# Swaps in a nanobody against a DUF7661 domain-containing protein

The target is a DUF7661 domain-containing protein: MRFDIYRRLQLDIEREAGQWAVYQSVAGKRVRAGEIVIPADVAEDELAAYLDDLYHEMARPGDSVTRVA

The starting nanobody, numbered sequentially rather than by an antibody scheme: QVQLVESGGGLVQPGGSLRLSCAASGFSFKYWAMNWVRQPPGKGLEWVSGISLDGDETTYADSVEGRFTIIRDNDKKMVYLQMTSLKTEDTAVYYCAKDRTGGLRINRDPGNFYSEGQGTQVTVSS

Co-folded model of the target and the binder:
Amino acid sequence: MRFDIYRRLQLDIEREAGQWAVYQSVAGKRVRAGEIVIPADVAEDELAAYLDDLYHEMARPGDSVTRVA
Amino acid sequence: QVQLVESGGGLVQPGGSLRLSCAASGFSFKYWAMNWVRQPPGKGLEWVSGISLDGDETTYADSVEGRFTIIRDNDKKMVYLQMTSLKTEDTAVYYCAKDRTGGLRINRDPGNFYSEGQGTQVTVSS
């Protein structure tokens, strides 16, 4: 799954061994974003809201977190 | 919008008790570890206590362990700090906070906390 954060960054989120694994693209390489920890109980359809809660200090009026893939 | 509203502070004598409350809204409270931090007069923020998202793990600063109890109610979106055996050194503005970097873990570094409320004043004086 891929999420767009406020049109400023994108995260790839995958379910790995019962946990959420978060990746970011850096210079064309997929890099583990180890500082981002998403509780395993967050449902797939709750991920955008969770990311919005995580990044809300960056939000401007009209910004949203959207799933793009 | 993320909102954290603290209440329950006041003036108490040494040895007294208070219960602080934090009402949370505007985020998925049940997925976030919560913390109390405090700011004594003329000093920086110091971490006081933290509680995991489901309440199974609690931690305390050495200076308050055995005297303070952190409690949460996920249905009501509330965090509490039950304070007993209060000392003059507990005088501070108390804030509740969530971690900026993720919701699972209790982080003791005040620089990683998001706190938005006005706080609640606790004054312990004879």

All structures and binding outcomes here are computed, not measured.

## S28->Y

Binder S28 has no dependable contacts, as the starting design, the first parent, is not reliably docked. Is predicted binding up, down or flat after S28->Y?

Down. The variant is not reliably docked either, so contacts cannot explain the drop.

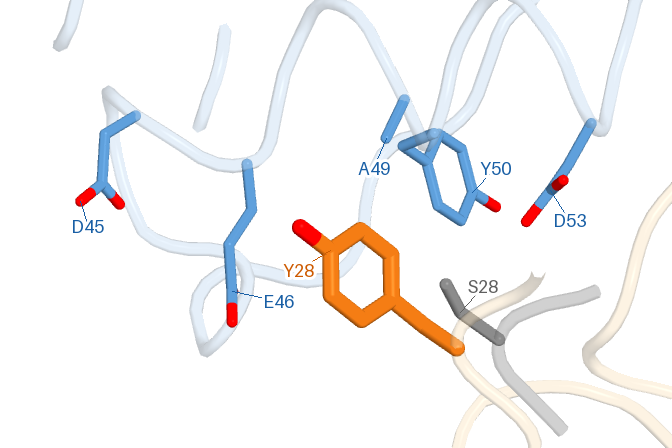
S28->Y near target E46, A49, Y50 and D53, with the old side chain gray, the new one orange and target residues blue. Throughout, dashed lines are the polar contacts of just the one model drawn; a bond that most other predictions lack is treated as absent in the text.

## R108->E

Binder R108 also has no known partners. Is the R108->E variant predicted to bind less or more avidly than the parent?

Less avidly. The charge is reversed, but placement stays too uncertain to suggest a cause.

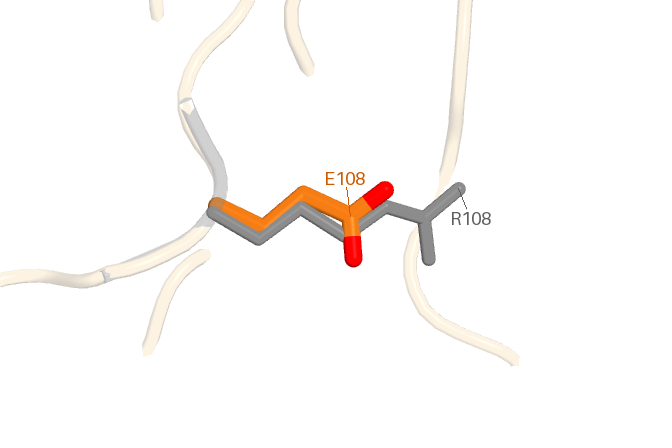
R108->E, with the old binder laid onto the new pose and no target residue close enough to draw.

## Y31->N

What binder Y31 touches is likewise unresolved. Is Y31->N likely to make the binder stickier?

No, it is predicted to be less sticky. Without a trustworthy complex, the lost ring's role is unclear.

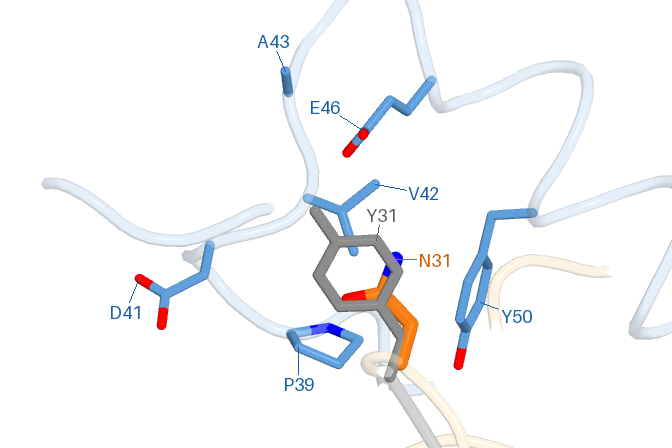
Y31->N near target D41, V42, E46 and Y50.

## S28->L and W32->F

Neither binder S28 nor W32 has settled contacts. Do S28->L and W32->F render the binder less effective?

No, it is predicted to bind more effectively, and becomes the parent. In a now credible complex, L28 lies against target A49 and Y50, and its backbone hydrogen-bonds to target D53. F32 rests on target Y50, D53 and L54. Both nonpolar side chains plausibly suit this helix face, though neither swap can be credited alone.

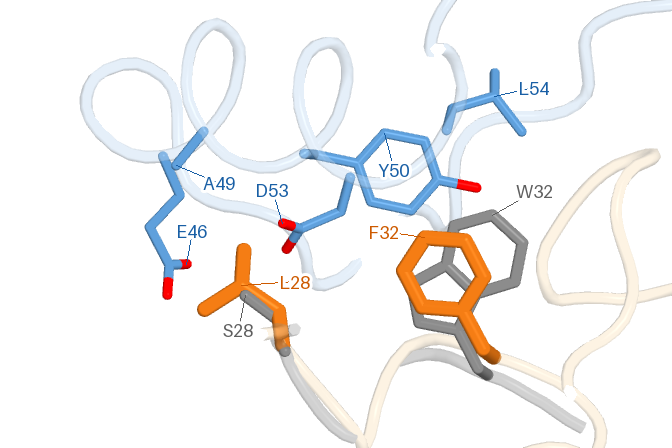
S28->L and W32->F beside target A49, Y50, D53 and L54.

## L104->A and R105->D

Binder L104 covers target V37 and P39, while R105 grazes target G34, E35 and V37. Is the variant with L104->A and R105->D predicted to be the better binder?

No, predicted comparable, so the parent stays. Neither new residue keeps a contact, but binder G103 gains a backbone-to-backbone hydrogen bond with target V37, perhaps offsetting the lost packing.

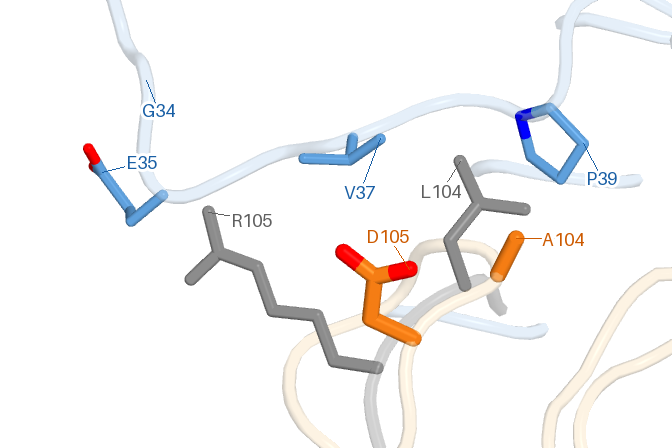
L104->A and R105->D near target G34, E35, V37 and P39.

## L104->T and G111->E

Binder L104 meets target V37 and P39, whereas binder G111 has no regular partner. Is predicted binding up, down or flat after L104->T and G111->E?

Flat, and neither swap is kept. T104 reaches only target P39, and binder E111 stays unengaged, suggesting that leucine's fuller packing is dispensable.

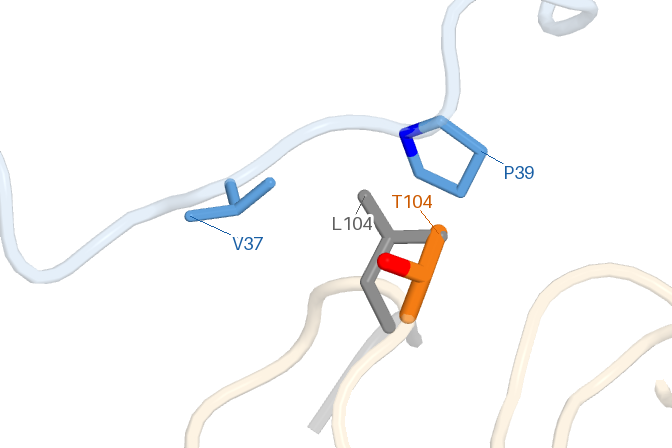
L104->T beside target V37 and P39.

## L28->H and R100->N

Binder L28 sits on target A49 and Y50 and bonds to D53, while binder R100 forms a salt bridge with target E57. With L28->H and R100->N, is the variant expected to bind less or more avidly?

Less avidly. It no longer docks convincingly. Histidine is more polar than leucine and asparagine lacks arginine's charge, so either could be responsible.

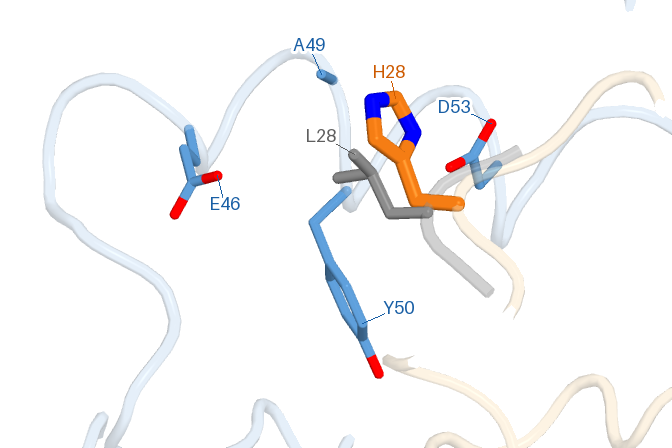
L28->H near target E46, A49, Y50 and D53.

## T101->M and R105->K

Binder T101 brushes target E35 and L54, and binder R105 skims target G34, E35 and V37. Are T101->M and R105->K likely to make the binder stickier?

No, predicted binding is about unchanged, and the parent stands. The longer M101 also reaches target I36 and V37, but only lightly, while K105 loses contact. Such glancing touches probably count for little.

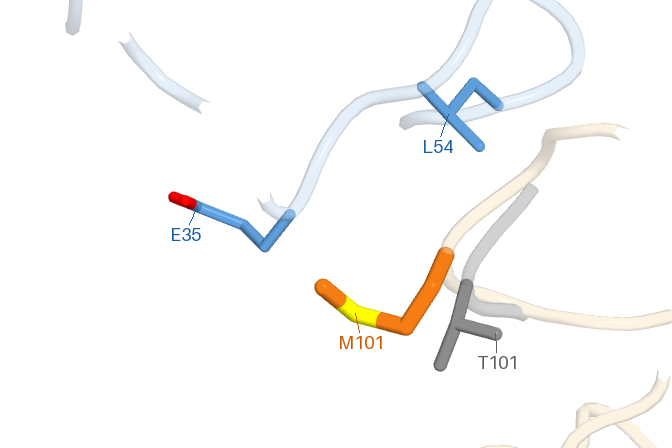
T101->M beside target E35 and L54.

## D56->S and L104->D

Binder D56 makes no lasting contact, and L104 leans on target V37 and P39. Do D56->S and L104->D render the binder less effective?

No, it is modelled as more effective, and both swaps carry forward. Neither new residue holds the target, but binder G103 gains the backbone bond to target V37. That bond arose earlier without benefit, so the contacts do not fully explain this gain.

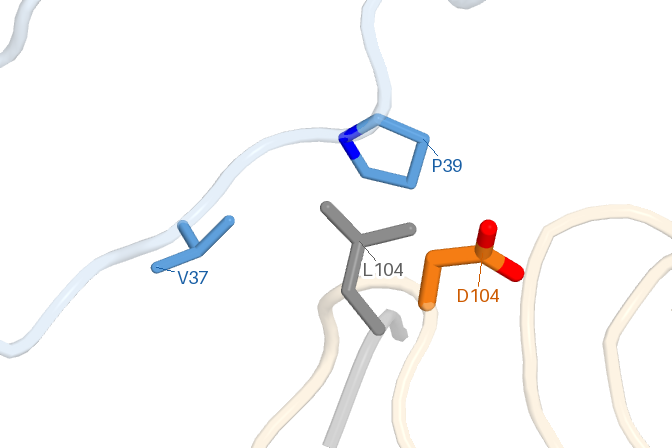
L104->D near target V37 and P39.

## G26->I and L28->N

Binder G26 just reaches target D53, while binder L28 bonds to it and covers target A49 and Y50. Is the variant with G26->I and L28->N predicted to be the better binder?

No, predicted far worse. I26 loses contact, and N28 keeps only the backbone bond. Giving up packing with nothing in return may be costly, or replacing the flexible glycine may strain the loop.

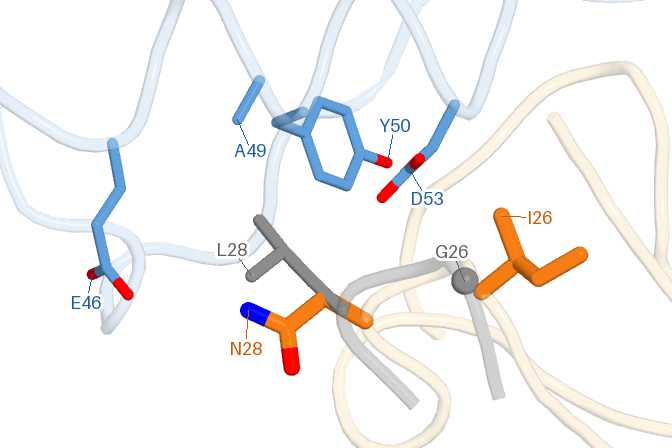
G26->I and L28->N near target E46, A49, Y50 and D53.

## A33->V and E57->T

The binder's A33 and E57 have no consistent target partners. Is predicted binding up, down or flat after A33->V and E57->T?

Up, making this the parent. The new residues do not engage the target either, so any effect is presumably indirect, perhaps through loop shape.

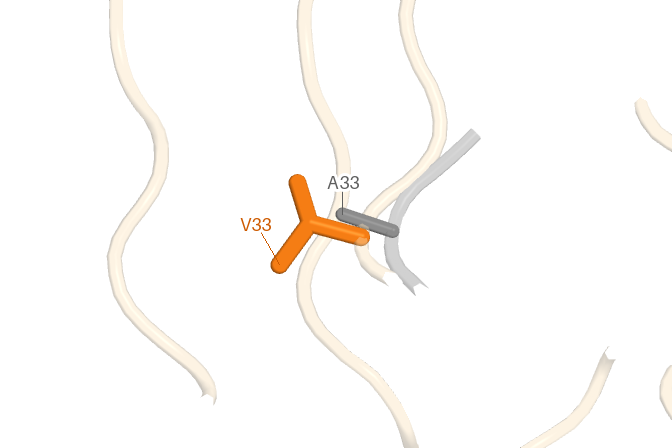
A33->V, with no target residue near enough to draw.

## F32->I

Binder F32 nestles against target Y50, D53 and L54. Is the F32->I variant predicted to bind less or more avidly than the parent?

Far less avidly. I32 merely grazes target Y50. This lone swap suggests that being hydrophobic is not enough, since a shorter, branched side chain lacks the ring's reach and broad face.

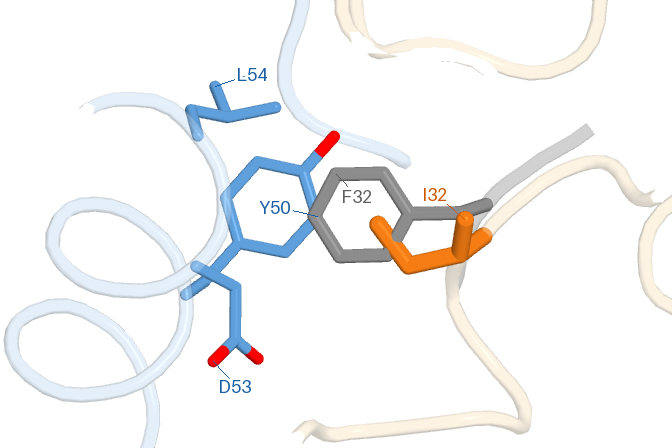
F32->I beside target Y50, D53 and L54.

## L28->T and F32->W

Binder L28 lies on target A49 and Y50, and binder F32 on target Y50, D53 and L54. Are L28->T and F32->W likely to make the binder stickier?

Yes, predicted stickier, and both are kept. T28 gives up the packing but bonds to target D53 through its hydroxyl as well as its backbone. W32, the original residue, covers the same patch as phenylalanine, while binder K98 loses a hydrogen bond to target H56. The hydroxyl bond, the larger ring or both may outweigh the losses.

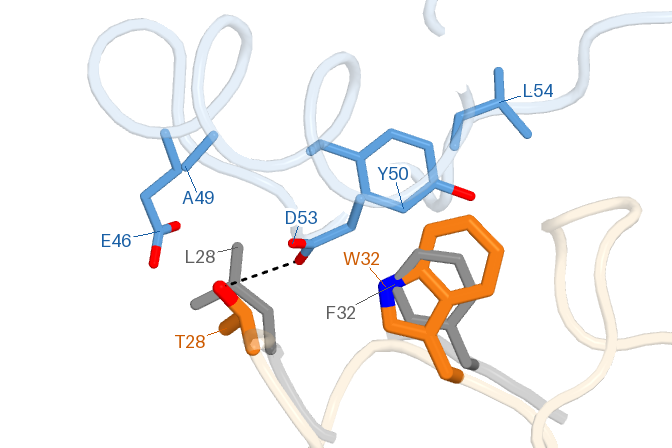
L28->T and F32->W beside target A49, Y50, D53 and L54.

## Y31->N and K98->E

Binder Y31 now sits among target D41, V42, E46 and Y50, hydrogen-bonding to E46 and the D41 backbone. Binder K98 bonds to the backbone of target D53. Do Y31->N and K98->E render the binder less effective?

Yes, far less effective in the prediction. Docking becomes unreliable. Asparagine probably cannot span tyrosine's contacts, and glutamate may be repelled by this acidic helix.

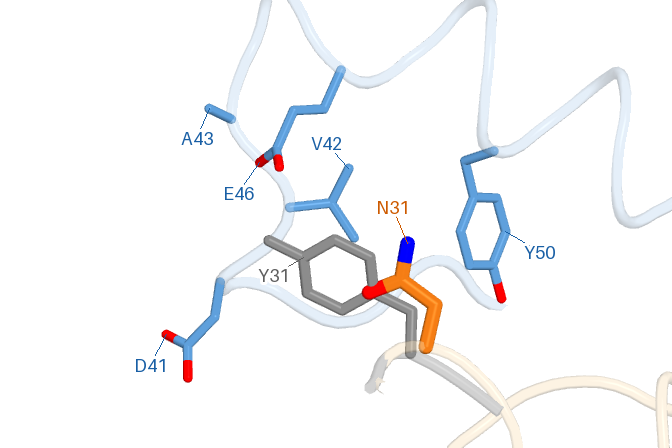
Y31->N, laid onto the earlier design's pose, near target D41, V42, E46 and Y50.

## F113->L

Binder F113 has no stable hold on the target. Is the F113->L variant predicted to be the better binder?

Yes, predicted better, and it becomes the parent. L113 has no hold either, so contacts leave the gain unexplained.

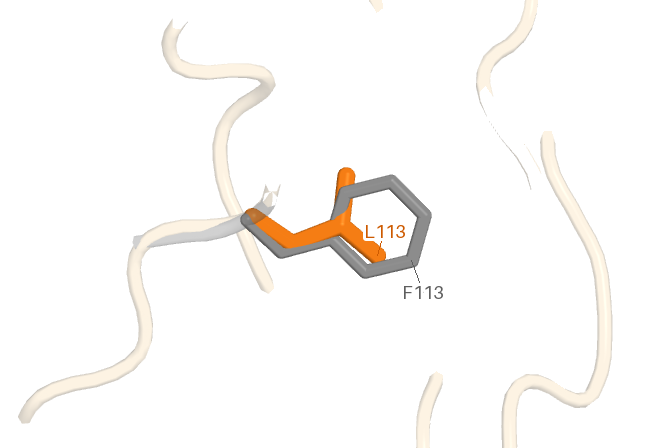
F113->L, with no target residue within drawing range.

## W32->N and G103->M

Binder W32 covers target Y50, D53 and L54, and now also hydrogen-bonds to D53. The backbone of binder G103 bonds to target V37 and Y50. Is predicted binding up, down or flat after W32->N and G103->M?

Sharply down. No convincing complex remains. Losing the ring probably removes key packing, and methionine may crowd a close backbone approach, but the effects cannot be separated.

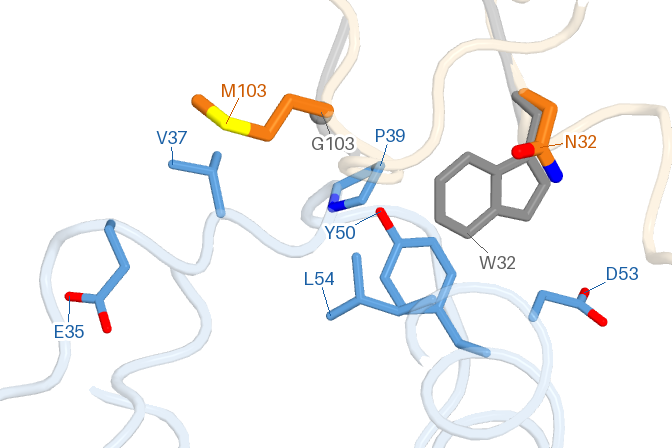
W32->N and G103->M, laid onto the earlier design's pose, near target V37, Y50, D53 and L54.

## W32->Y and K98->H

Binder W32 spans target Y50, D53 and L54, and binder K98 bonds to the target's D53 backbone. With W32->Y and K98->H, is the variant expected to bind less or more avidly?

Far less avidly, so the parent stays. The variant's placement is uncertain. Since phenylalanine serves at position 32, tyrosine's hydroxyl may fit poorly, or the shorter, mostly neutral histidine may fail to replace lysine.

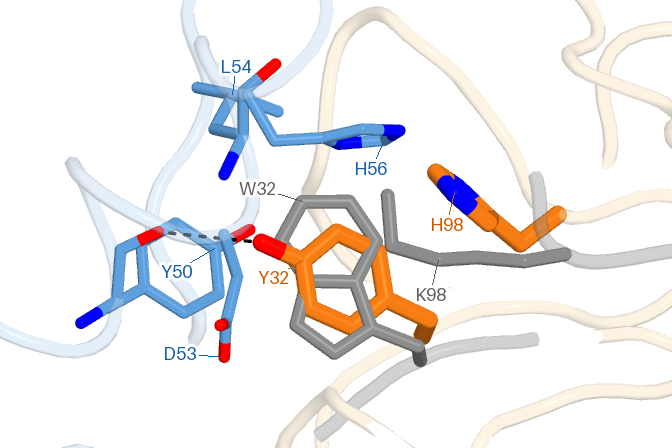
W32->Y and K98->H near target Y50, D53, L54 and H56.

## What the predictions favor

The best design overall: QVQLVESGGGLVQPGGSLRLSCAASGFTFKYWVMNWVRQPPGKGLEWVSGISLDGSTTTYADSVEGRFTIIRDNDKKMVYLQMTSLKTEDTAVYYCAKDRTGGDRINRDPGNLYSEGQGTQVTVSS

It carries S28->T, A33->V, D56->S, E57->T, L104->D and F113->L. Its interface is confidently modelled, and it is predicted to bind far better than the start.

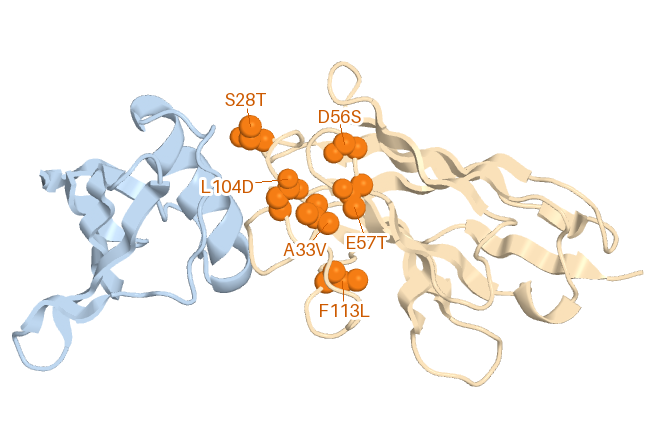
The whole final complex, with the target pale blue, the binder pale orange and side chains that differ from the start as orange spheres.

The predictions favor a binder that grips the target's helix around Y50 and D53 with two aromatic residues. Tyrosine at binder position 31 combines packing with hydrogen bonds to target D41 and E46, and tryptophan or phenylalanine at 32 covers target Y50, D53 and L54. Binder position 28 appears to need a side chain that either packs, like leucine, or bonds to target D53, like threonine.

Around this core, the favored designs keep binder K98 and R100 as positive charges facing target D53 and E57, and binder G103 for backbone bonds to target V37 and Y50, though none is swapped alone. Untested packing comes from binder V2, F27, L53 and Y114. Binder positions 104 and 105 seem to need no direct contact, and some predicted gains arise at positions with no target partner.

The predictions argue most directly against isoleucine at binder position 32. Largely on the evidence of paired swaps, they also disfavor shrinking binder Y31, putting bulk at G26 or G103, and removing the positive charge of K98 or R100.